Designing a minibinder for a DUF306 domain-containing protein

How does a binder grip a surface with few side chains to hold? This site on a DUF306 domain-containing protein from Dyadobacter poses that problem: its strands are rich in glycine, with hydrophobic residues and several glutamates around them. All structures and binding effects described here are computed, and none is measured.

Target sequence: MKNFFPLMVFVLSISFMTSCGKTTTINSNMELTGKWQLESIVQEDDTIKKPPLQKGAFEVSLNFKEKGELEGTSSTNYLTGFYETAQQNTIQLGGGGTERAETSWGNLFVNALPNVNMYDLKPNKLVLYYENNNALIFARAQ

Starting binder, 63 residues: EYRYIFEAYIIDENGNEELLERLVLFKGQDEKTRKRFYEFFVKKLRKEFPKKKLKFKLYEKPV

Here is the predicted structure of the unmutated complex.
């Protein structure tokens, strides 16, 4: 046990060679990766705000992980899939979810995902555009 | 129009199948995207259960 500590500290010190703070704090401001909670949906010039969370429901969220892995939750379902980004902030999503009965809010979200084609990224705001000027608007979780 | 279902099973030592996961693919995805999801999720489950014998299906149902 004590023998693993010196080796881990040495390896962590190399990786943690940290007078530059190279860990995740530098990346949280401008990266797509990480967890995003859905705050509103824009459809046909109307903004639909997140409703009060019902008992037993999930926060609607997406987690953009490394190597194109996508995870998330709708109001009632677990989601898993992939994403792929390209030039000029284009993006494609694909995936699936569990089979629980969905809320109206969750259905708006889930039905939008396969039609997403562009994103706009700010440190704590993500917009996913789908169809003719519709949008999913997220805040960075935590 | 069709709904696409992904299923994964753990196979025990007697050949019995236990359902591990059932997912409904997002509506409106094309065949290329469905194939990529299948390959992606199979790889994910093999990593998560490296010592288990697994079986996978992707099939369609009429809506």
């Amino acid at each position: 046990m004590k023998n693993f500590f010196p080796l881990m500290v040495f390896v962590l010190s190399i990786s943690f060679m940290t007078s530059c703070g190279k860990t995740t704090t530098i990346n949280s401001n401008m990266e797509l990766t990480g967890k995003w909670q859905l705050e509103s949906i824009v459809q046909e010039d109307d903004t639909i705000k997140k409703p009060p969370l019902q008992k037993g429901a999930f926060e609607v969220s997406l987690n953009f992980k490394e190597k194109g892995e996508l995870e998330g939750t709708s109001s009632t379902n677990y989601l898993t899939g992939f994403y792929e980004t390209a030039q000029q902030n284009t993006i494609q999503l694909g995936g699936g979810g569990t089979e629980r009965a969905e809320t109206s809010w969750g259905n708006l979200f889930v039905n939008a995902l396969p039609n997403v084609n562009m994103y706009d990224l700010k440190p704590n705001k993500l917009v996913l555009y789908y169809e003719n000027n519709n949008a999913l608007i997220f805040a960075r979780a935590q | 129009e069709y709904r696409y279902i992904f299923e994964a099973y753990i196979i025990d030592e007697n050949g019995n199948e236990e359902l591990l996961e059932r997912l409904v693919l997002f509506k409106g995805q094309d065949e290329k995207t469905r194939k990529r999801f299948y390959e992606f999720f199979v790889k994910k489950l093999r990593k998560e259960f490296p010592k288990k014998k697994l079986k996978f299906k992707l099939y369609e149902k009429p809506v």

In the starting model, the binder's second strand and the following loop lie along target Gly94 to Glu99, while its first helix covers target Thr80 to Phe82. Every edit is to the binder, and each variant is built on and compared with the incumbent, the best design so far.

Variant 1 is Glu60Arg, in the third strand, where the glutamate has no steady contact with the target. Is predicted binding better after this edit, or not?

Result: Better, yes, and Arg60 is carried forward. It makes no steady contact either, so the contacts do not explain the gain.

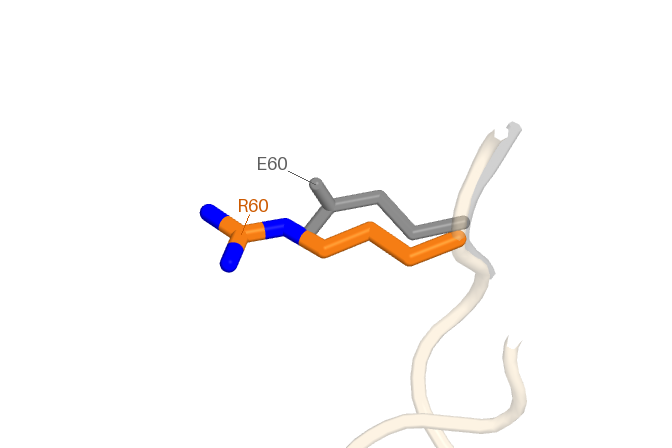
Glu60Arg, with no target residue near enough to draw; close-ups show the old side chain in gray, the new one in orange and target residues in blue. These views use one predicted model apiece and draw its polar contacts as dashes; the description keeps to bonds found in a majority of the models.

Variant 2 is Leu25Phe, at a second-strand leucine that only grazes target Gly95 and Gly96. Does the edit strengthen predicted binding?

Result: No, predicted binding gets weaker, and Leu25 stays. The phenylalanine grazes the same glycines, so its extra bulk appears to buy no packing.

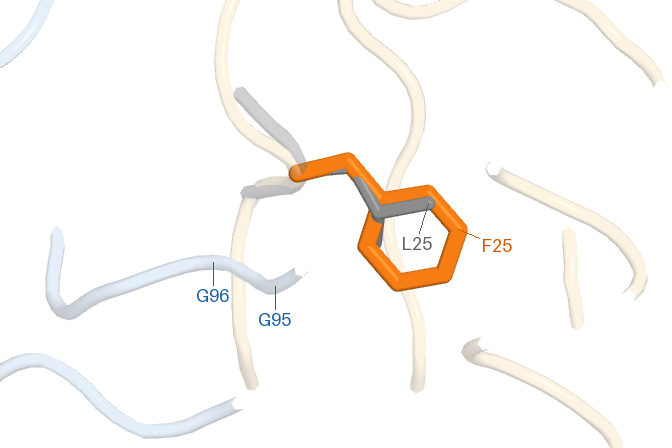
Leu25Phe beside target Gly95 and Gly96.

Variant 3 is Leu23Gln, also in the second strand, where the leucine rests against target Thr80 and Gly97. How would this change the binder's modelled engagement?

Result: It weakens modelled engagement, and the incumbent stands. Gln23 keeps target Thr80 but loses Gly97, and binder Phe37 and Phe40 lose target Gly81. A polar amide may cover this patch less well than leucine does.

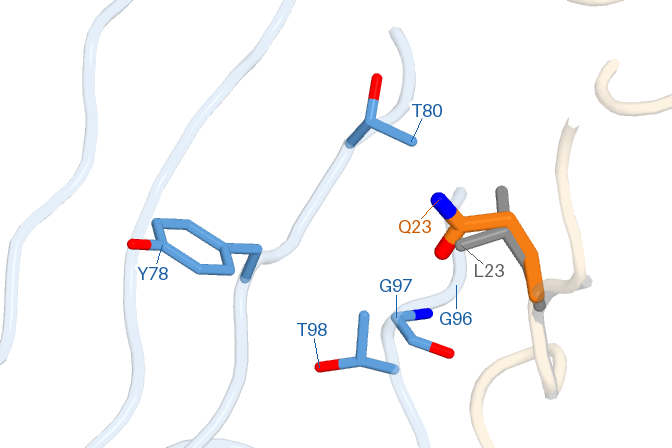
Leu23Gln with target Tyr78, Thr80 and Gly96 to Thr98.

Variant 4 is Leu23Lys + Phe26Tyr. Leu23 touches target Thr80 and Gly97. Phe26, in the loop, lies against target Gly94 to Gly96, Val110, Leu113 and Pro114, with a backbone hydrogen bond to Gly95. Is this variant predicted to bind more tightly than the incumbent?

Result: No, far less tightly in the prediction, and neither edit is kept. Lys23 retains the leucine's contacts. Tyr26 keeps the backbone bond and gains target Leu79 but loses Val110 and Pro114, while binder Lys44 loses its salt bridge to target Glu71. A hydroxyl may suit this hydrophobic pocket poorly, though the edits are not tested separately.

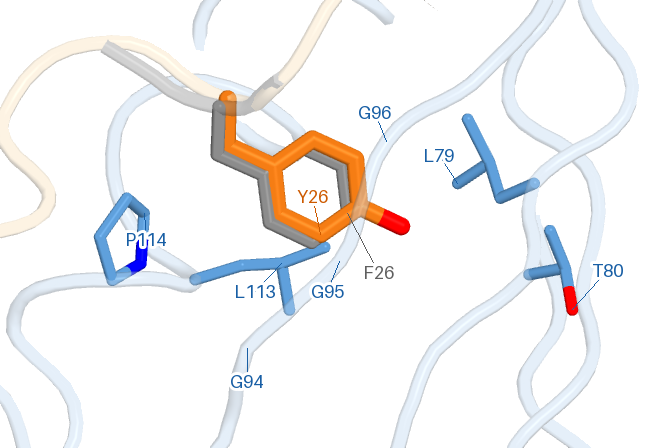
Phe26Tyr with target Leu79, Gly94 to Gly96, Leu113 and Pro114.

Variant 5 is Gln29Ile + Phe40Trp. The loop glutamine hydrogen-bonds to the backbone of target Gly95, and the helix phenylalanine covers target Gly68, Glu69, Gly81 and Phe82. Is computed binding better after these edits, or not?

Result: Not. It is computed to be far worse, and both are dropped. The model cannot place the binder reliably, so no new contacts can be read. Isoleucine cannot make glutamine's side-chain hydrogen bond and tryptophan needs more room; either could matter.

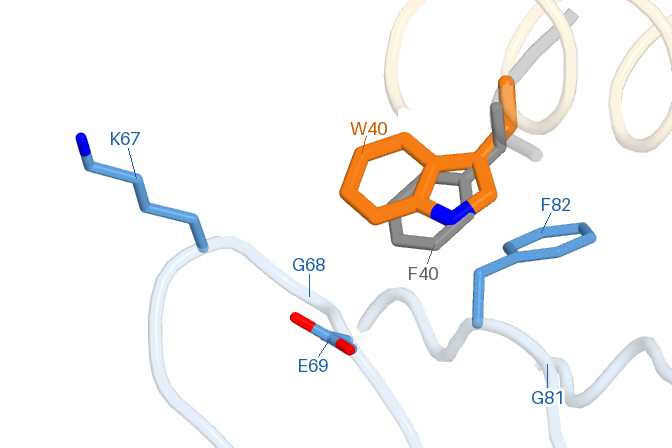
Phe40Trp with target Lys67 to Glu69, Gly81 and Phe82.

Variant 6 is Gln29Arg, changing only the residue whose side chain bonds to target Gly95. Does it strengthen predicted binding?

Result: No, predicted binding gets much weaker, and Gln29 stays. Arg29 hydrogen-bonds to target Asn115 instead. Binder Phe26 loses target Val110, and binder Thr33 loses target Phe82 and Gln92. The glutamine's bond probably helps position the loop and nearby helix.

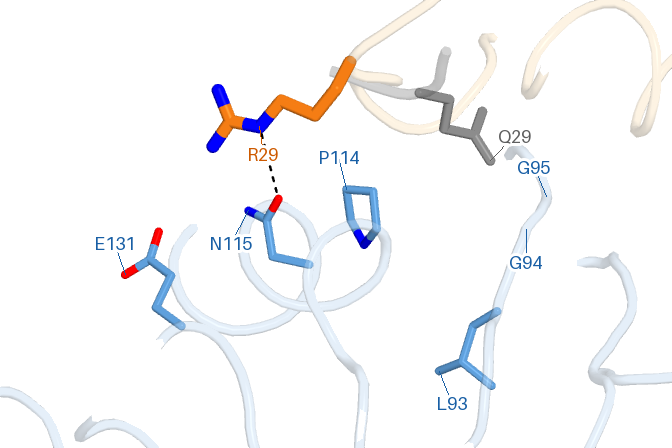
Gln29Arg with target Leu93 to Gly95, Pro114 and Asn115.

Variant 7 is Phe26Trp + Asp30Ser. Phe26 sits between the target's glycine run and its Val110, Leu113 and Pro114, while Asp30, also in the loop, has no steady contact. How would the pair change modelled engagement?

Result: It strengthens modelled engagement, and both edits join the incumbent. Trp26 keeps all the phenylalanine's contacts and adds target Leu93, although binder Phe40 loses target Gly81. Ser30 has no steady partner. The larger ring plausibly fills the pocket better, but the serine may share the credit.

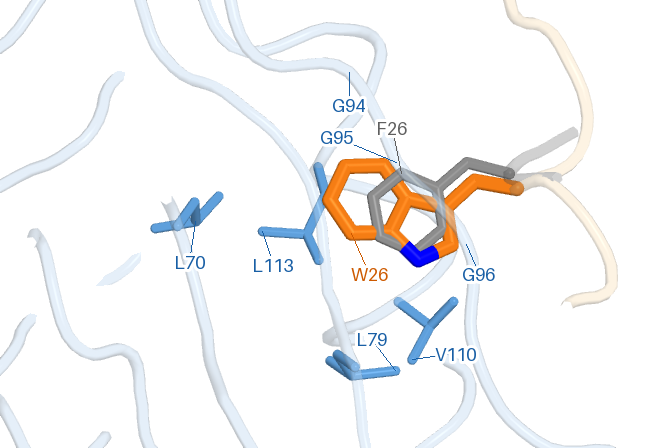
Phe26Trp with target Leu70, Leu79, Gly94 to Gly96, Val110 and Leu113.

Variant 8 is Arg22Tyr + Phe40Tyr. Arg22, in the second strand, forms a salt bridge with target Glu99, and Phe40 now touches target Gly68, Glu69 and Phe82. Is this variant expected to bind more tightly than the incumbent?

Result: No, it is expected to bind far less tightly, and is set aside. Tyr22 merely brushes target Gly97 to Glu99. Tyr40 hydrogen-bonds to the backbone of target Gly81, but both it and binder Phe37 lose target Phe82. A new salt bridge from binder Arg3 to target Glu99 apparently cannot offset the lost pairing, the lost aromatic packing, or both.

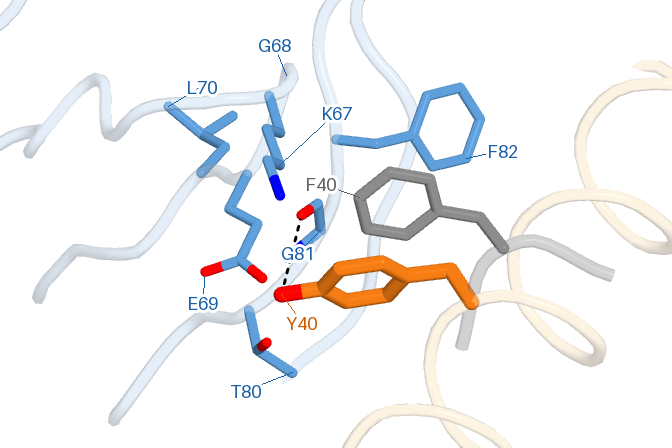
Phe40Tyr with target Lys67 to Leu70 and Thr80 to Phe82.

Variant 9 is Leu25Lys + Phe40Leu. Leu25 skims target Gly95 and Gly96, and Phe40 lies on target Gly68, Glu69 and Phe82. Is predicted binding better after these edits, or not?

Result: Not. The prediction is far worse, and the incumbent stands. Lys25 still skims the glycines, and Leu40 touches target Gly81 and Phe82. The hydrogen bonds from binder Gln29 and Thr33 to target Gly95 and Gln92 disappear. That may explain the drop, but it cannot be assigned to one edit.

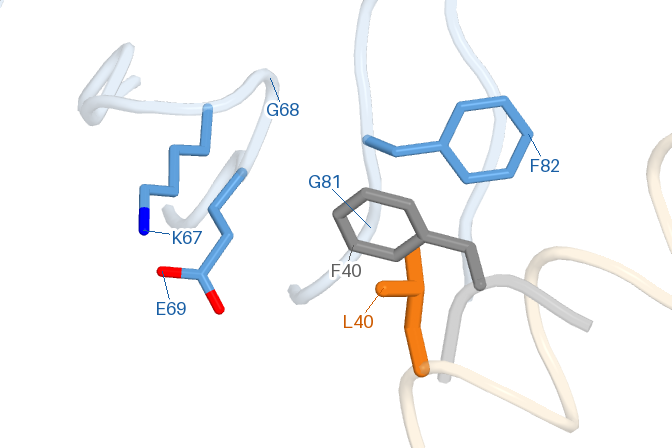
Phe40Leu with target Lys67 to Glu69, Gly81 and Phe82.

Variant 10 is Leu23Arg + Lys47Arg. Leu23 contacts target Thr80 and Gly97, while Lys47, in the helix, sits near the like charge of target Lys67. Does the pair strengthen computed binding?

Result: No, computed binding stays about the same, and neither edit is kept. Arg23 retains the leucine's contacts and adds target Thr98, and Arg47 forms a salt bridge with target Glu69. Losses elsewhere may cancel these gains: binder Trp26 leaves target Val110, and binder Thr33 no longer bonds to target Gln92.

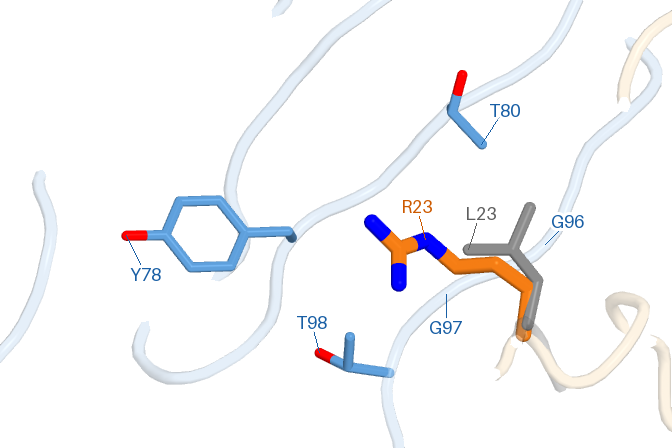
Leu23Arg with target Tyr78, Thr80 and Gly96 to Thr98.

Variant 11 is Phe40His, replacing the ring that covers target Gly68, Glu69 and Phe82. How would it change predicted engagement?

Result: It leaves predicted engagement about unchanged, and Phe40 stays. His40 touches only target Phe82. Binder Lys44 loses its salt bridge to target Glu69, while binder Lys61 gains one to target Glu99. The phenylalanine's wider coverage seems dispensable.

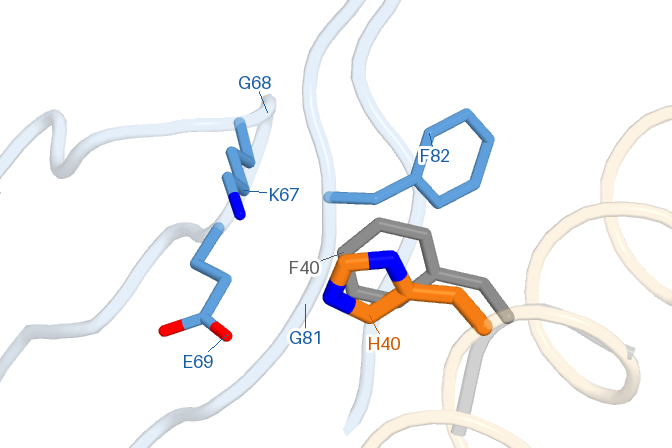
Phe40His with target Lys67 to Glu69, Gly81 and Phe82.

Variant 12 is Gln29Tyr, putting a ring where the amide bonds to target Gly95. Does this variant bind more tightly than the incumbent in the model?

Result: No, far less tightly in the model, and it is dropped. Tyr29 bonds to the backbone of target Leu93 and lies against Leu93, Gly94 and Pro114. However, the Gly95 bond is gone, and binder Thr33 and Phe41 lose target Phe82 and Thr80, respectively. As with arginine, new contacts seem unable to replace the glutamine's positioning role.

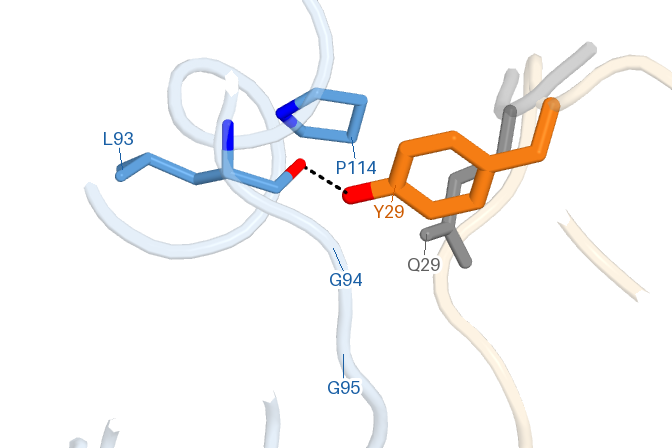
Gln29Tyr with target Leu93 to Gly95 and Pro114.

Variant 13 is Trp26His + Phe37Tyr. Trp26 contacts target Leu93 to Gly96, Val110, Leu113 and Pro114, and Phe37, in the helix, rests on target Gly81, Phe82 and Gly95. Is predicted binding better afterward, or not?

Result: Not. It is predicted to be far worse, and the incumbent stands. His26 gains target Leu79 but loses Leu93, Gly94, Leu113 and Pro114. Tyr37 adds hydrogen bonds to the backbone of target Thr80 and Gly81. An underfilled pocket is a plausible cause, although burying the tyrosine's hydroxyl could also carry a cost.

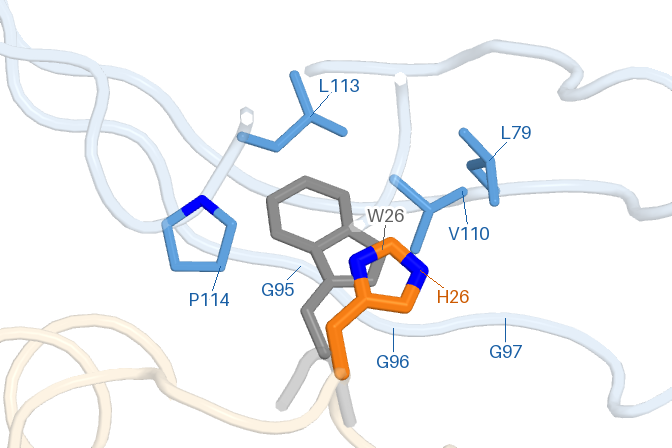
Trp26His with target Leu79, Gly95 to Gly97, Val110, Leu113 and Pro114.

Variant 14 is Phe41Tyr, at a helix position that leans on target Thr80. Does the edit strengthen predicted binding?

Result: Yes, it strengthens predicted binding, and Tyr41 is carried forward. It still touches target Thr80, with no new hydrogen bond to the target. Binder Phe37 gains target Thr80 and binder Phe40 regains target Gly81, which suggests that the helix settles more snugly.

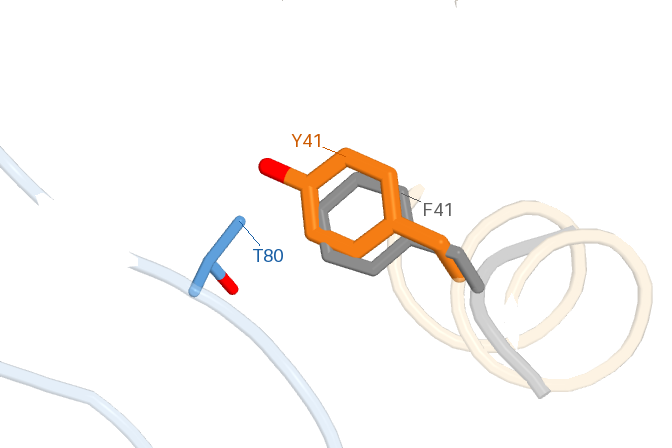
Phe41Tyr beside target Thr80.

Variant 15 is Leu23Gln + Val24Arg. Leu23 touches target Thr80 and Gly97, while Val24 shares a backbone hydrogen bond with target Gly97 and touches Glu99. How would the pair change modelled engagement?

Result: It weakens modelled engagement, and neither edit is kept. Arg24 preserves the valine's contacts without forming a salt bridge, and Gln23 loses target Thr80. Binder Trp26 gains a hydrogen bond to target Gly96. Since Leu23Gln also fares worse alone, it is the likelier cause.

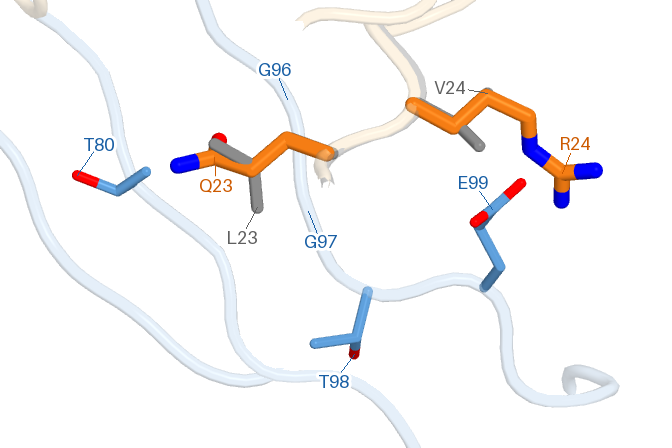
Leu23Gln + Val24Arg with target Thr80 and Gly96 to Glu99.

Variant 16 is Lys61Glu, reversing a third-strand charge that has no steady target contact. Is this variant predicted to bind more tightly than the incumbent?

Result: No, about as tightly by prediction, and Lys61 stays. Glu61 also lacks a steady partner, which probably explains why its charge matters little.

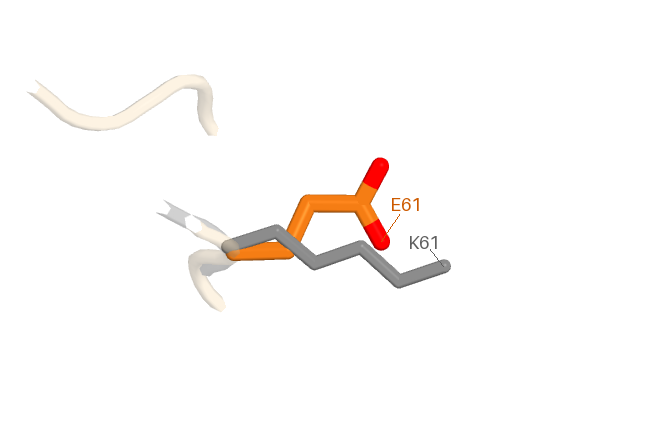
Lys61Glu, with no target residue near enough to draw.

The best design overall is variant 14, carrying Phe26Trp + Asp30Ser + Phe41Tyr + Glu60Arg. It is predicted to bind far better than the starting design, and its interface is modelled with confidence.

Final binder: EYRYIFEAYIIDENGNEELLERLVLWKGQSEKTRKRFYEFYVKKLRKEFPKKKLKFKLYRKPV

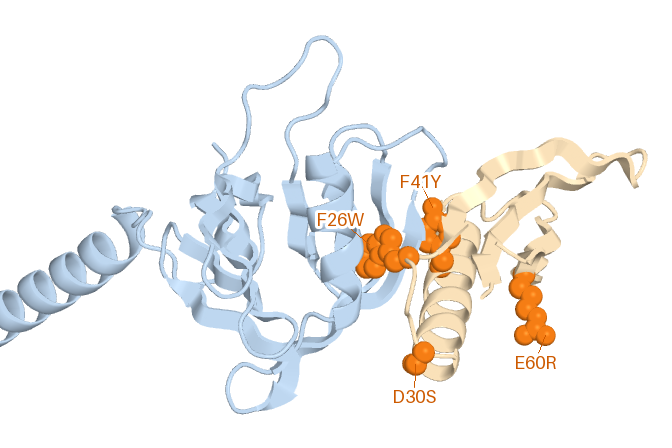
The final complex, with the target in pale blue, the binder in pale orange and the side chains that differ from the start as orange spheres.

What does this target want? The predictions favor a binder that pairs with the glycine run, through backbone hydrogen bonds from binder positions 24 and 26 to target Gly97 and Gly95. They favor a large, mostly nonpolar ring at binder position 26, with tryptophan in the best design, although every edit there comes with a second edit. Binder position 29 favors glutamine, bonded to the target backbone. Position 23 favors a side chain spanning target Thr80 and Gly97, as leucine does.

On the binder's helix, the favored design lays Phe37, Phe40 and Tyr41 over target Thr80 to Phe82. Tyrosine is preferred to phenylalanine at 41, and histidine is tolerated at 40. Around these rings, binder Thr33 bonds to target Gln92, binder Arg36 pairs with target Glu84, and binder Lys44 pairs with target Glu69 and Glu71, though no variant edits those positions.

The predictions argue most clearly against arginine or tyrosine at binder position 29, glutamine at 23 and phenylalanine at 25. Tyrosine or histidine at 26, and tryptophan, tyrosine or leucine at 40, appear only in paired edits that fare far worse, so they call for caution. New hydrogen bonds and salt bridges bring no predicted gain here when existing contacts are lost along the way.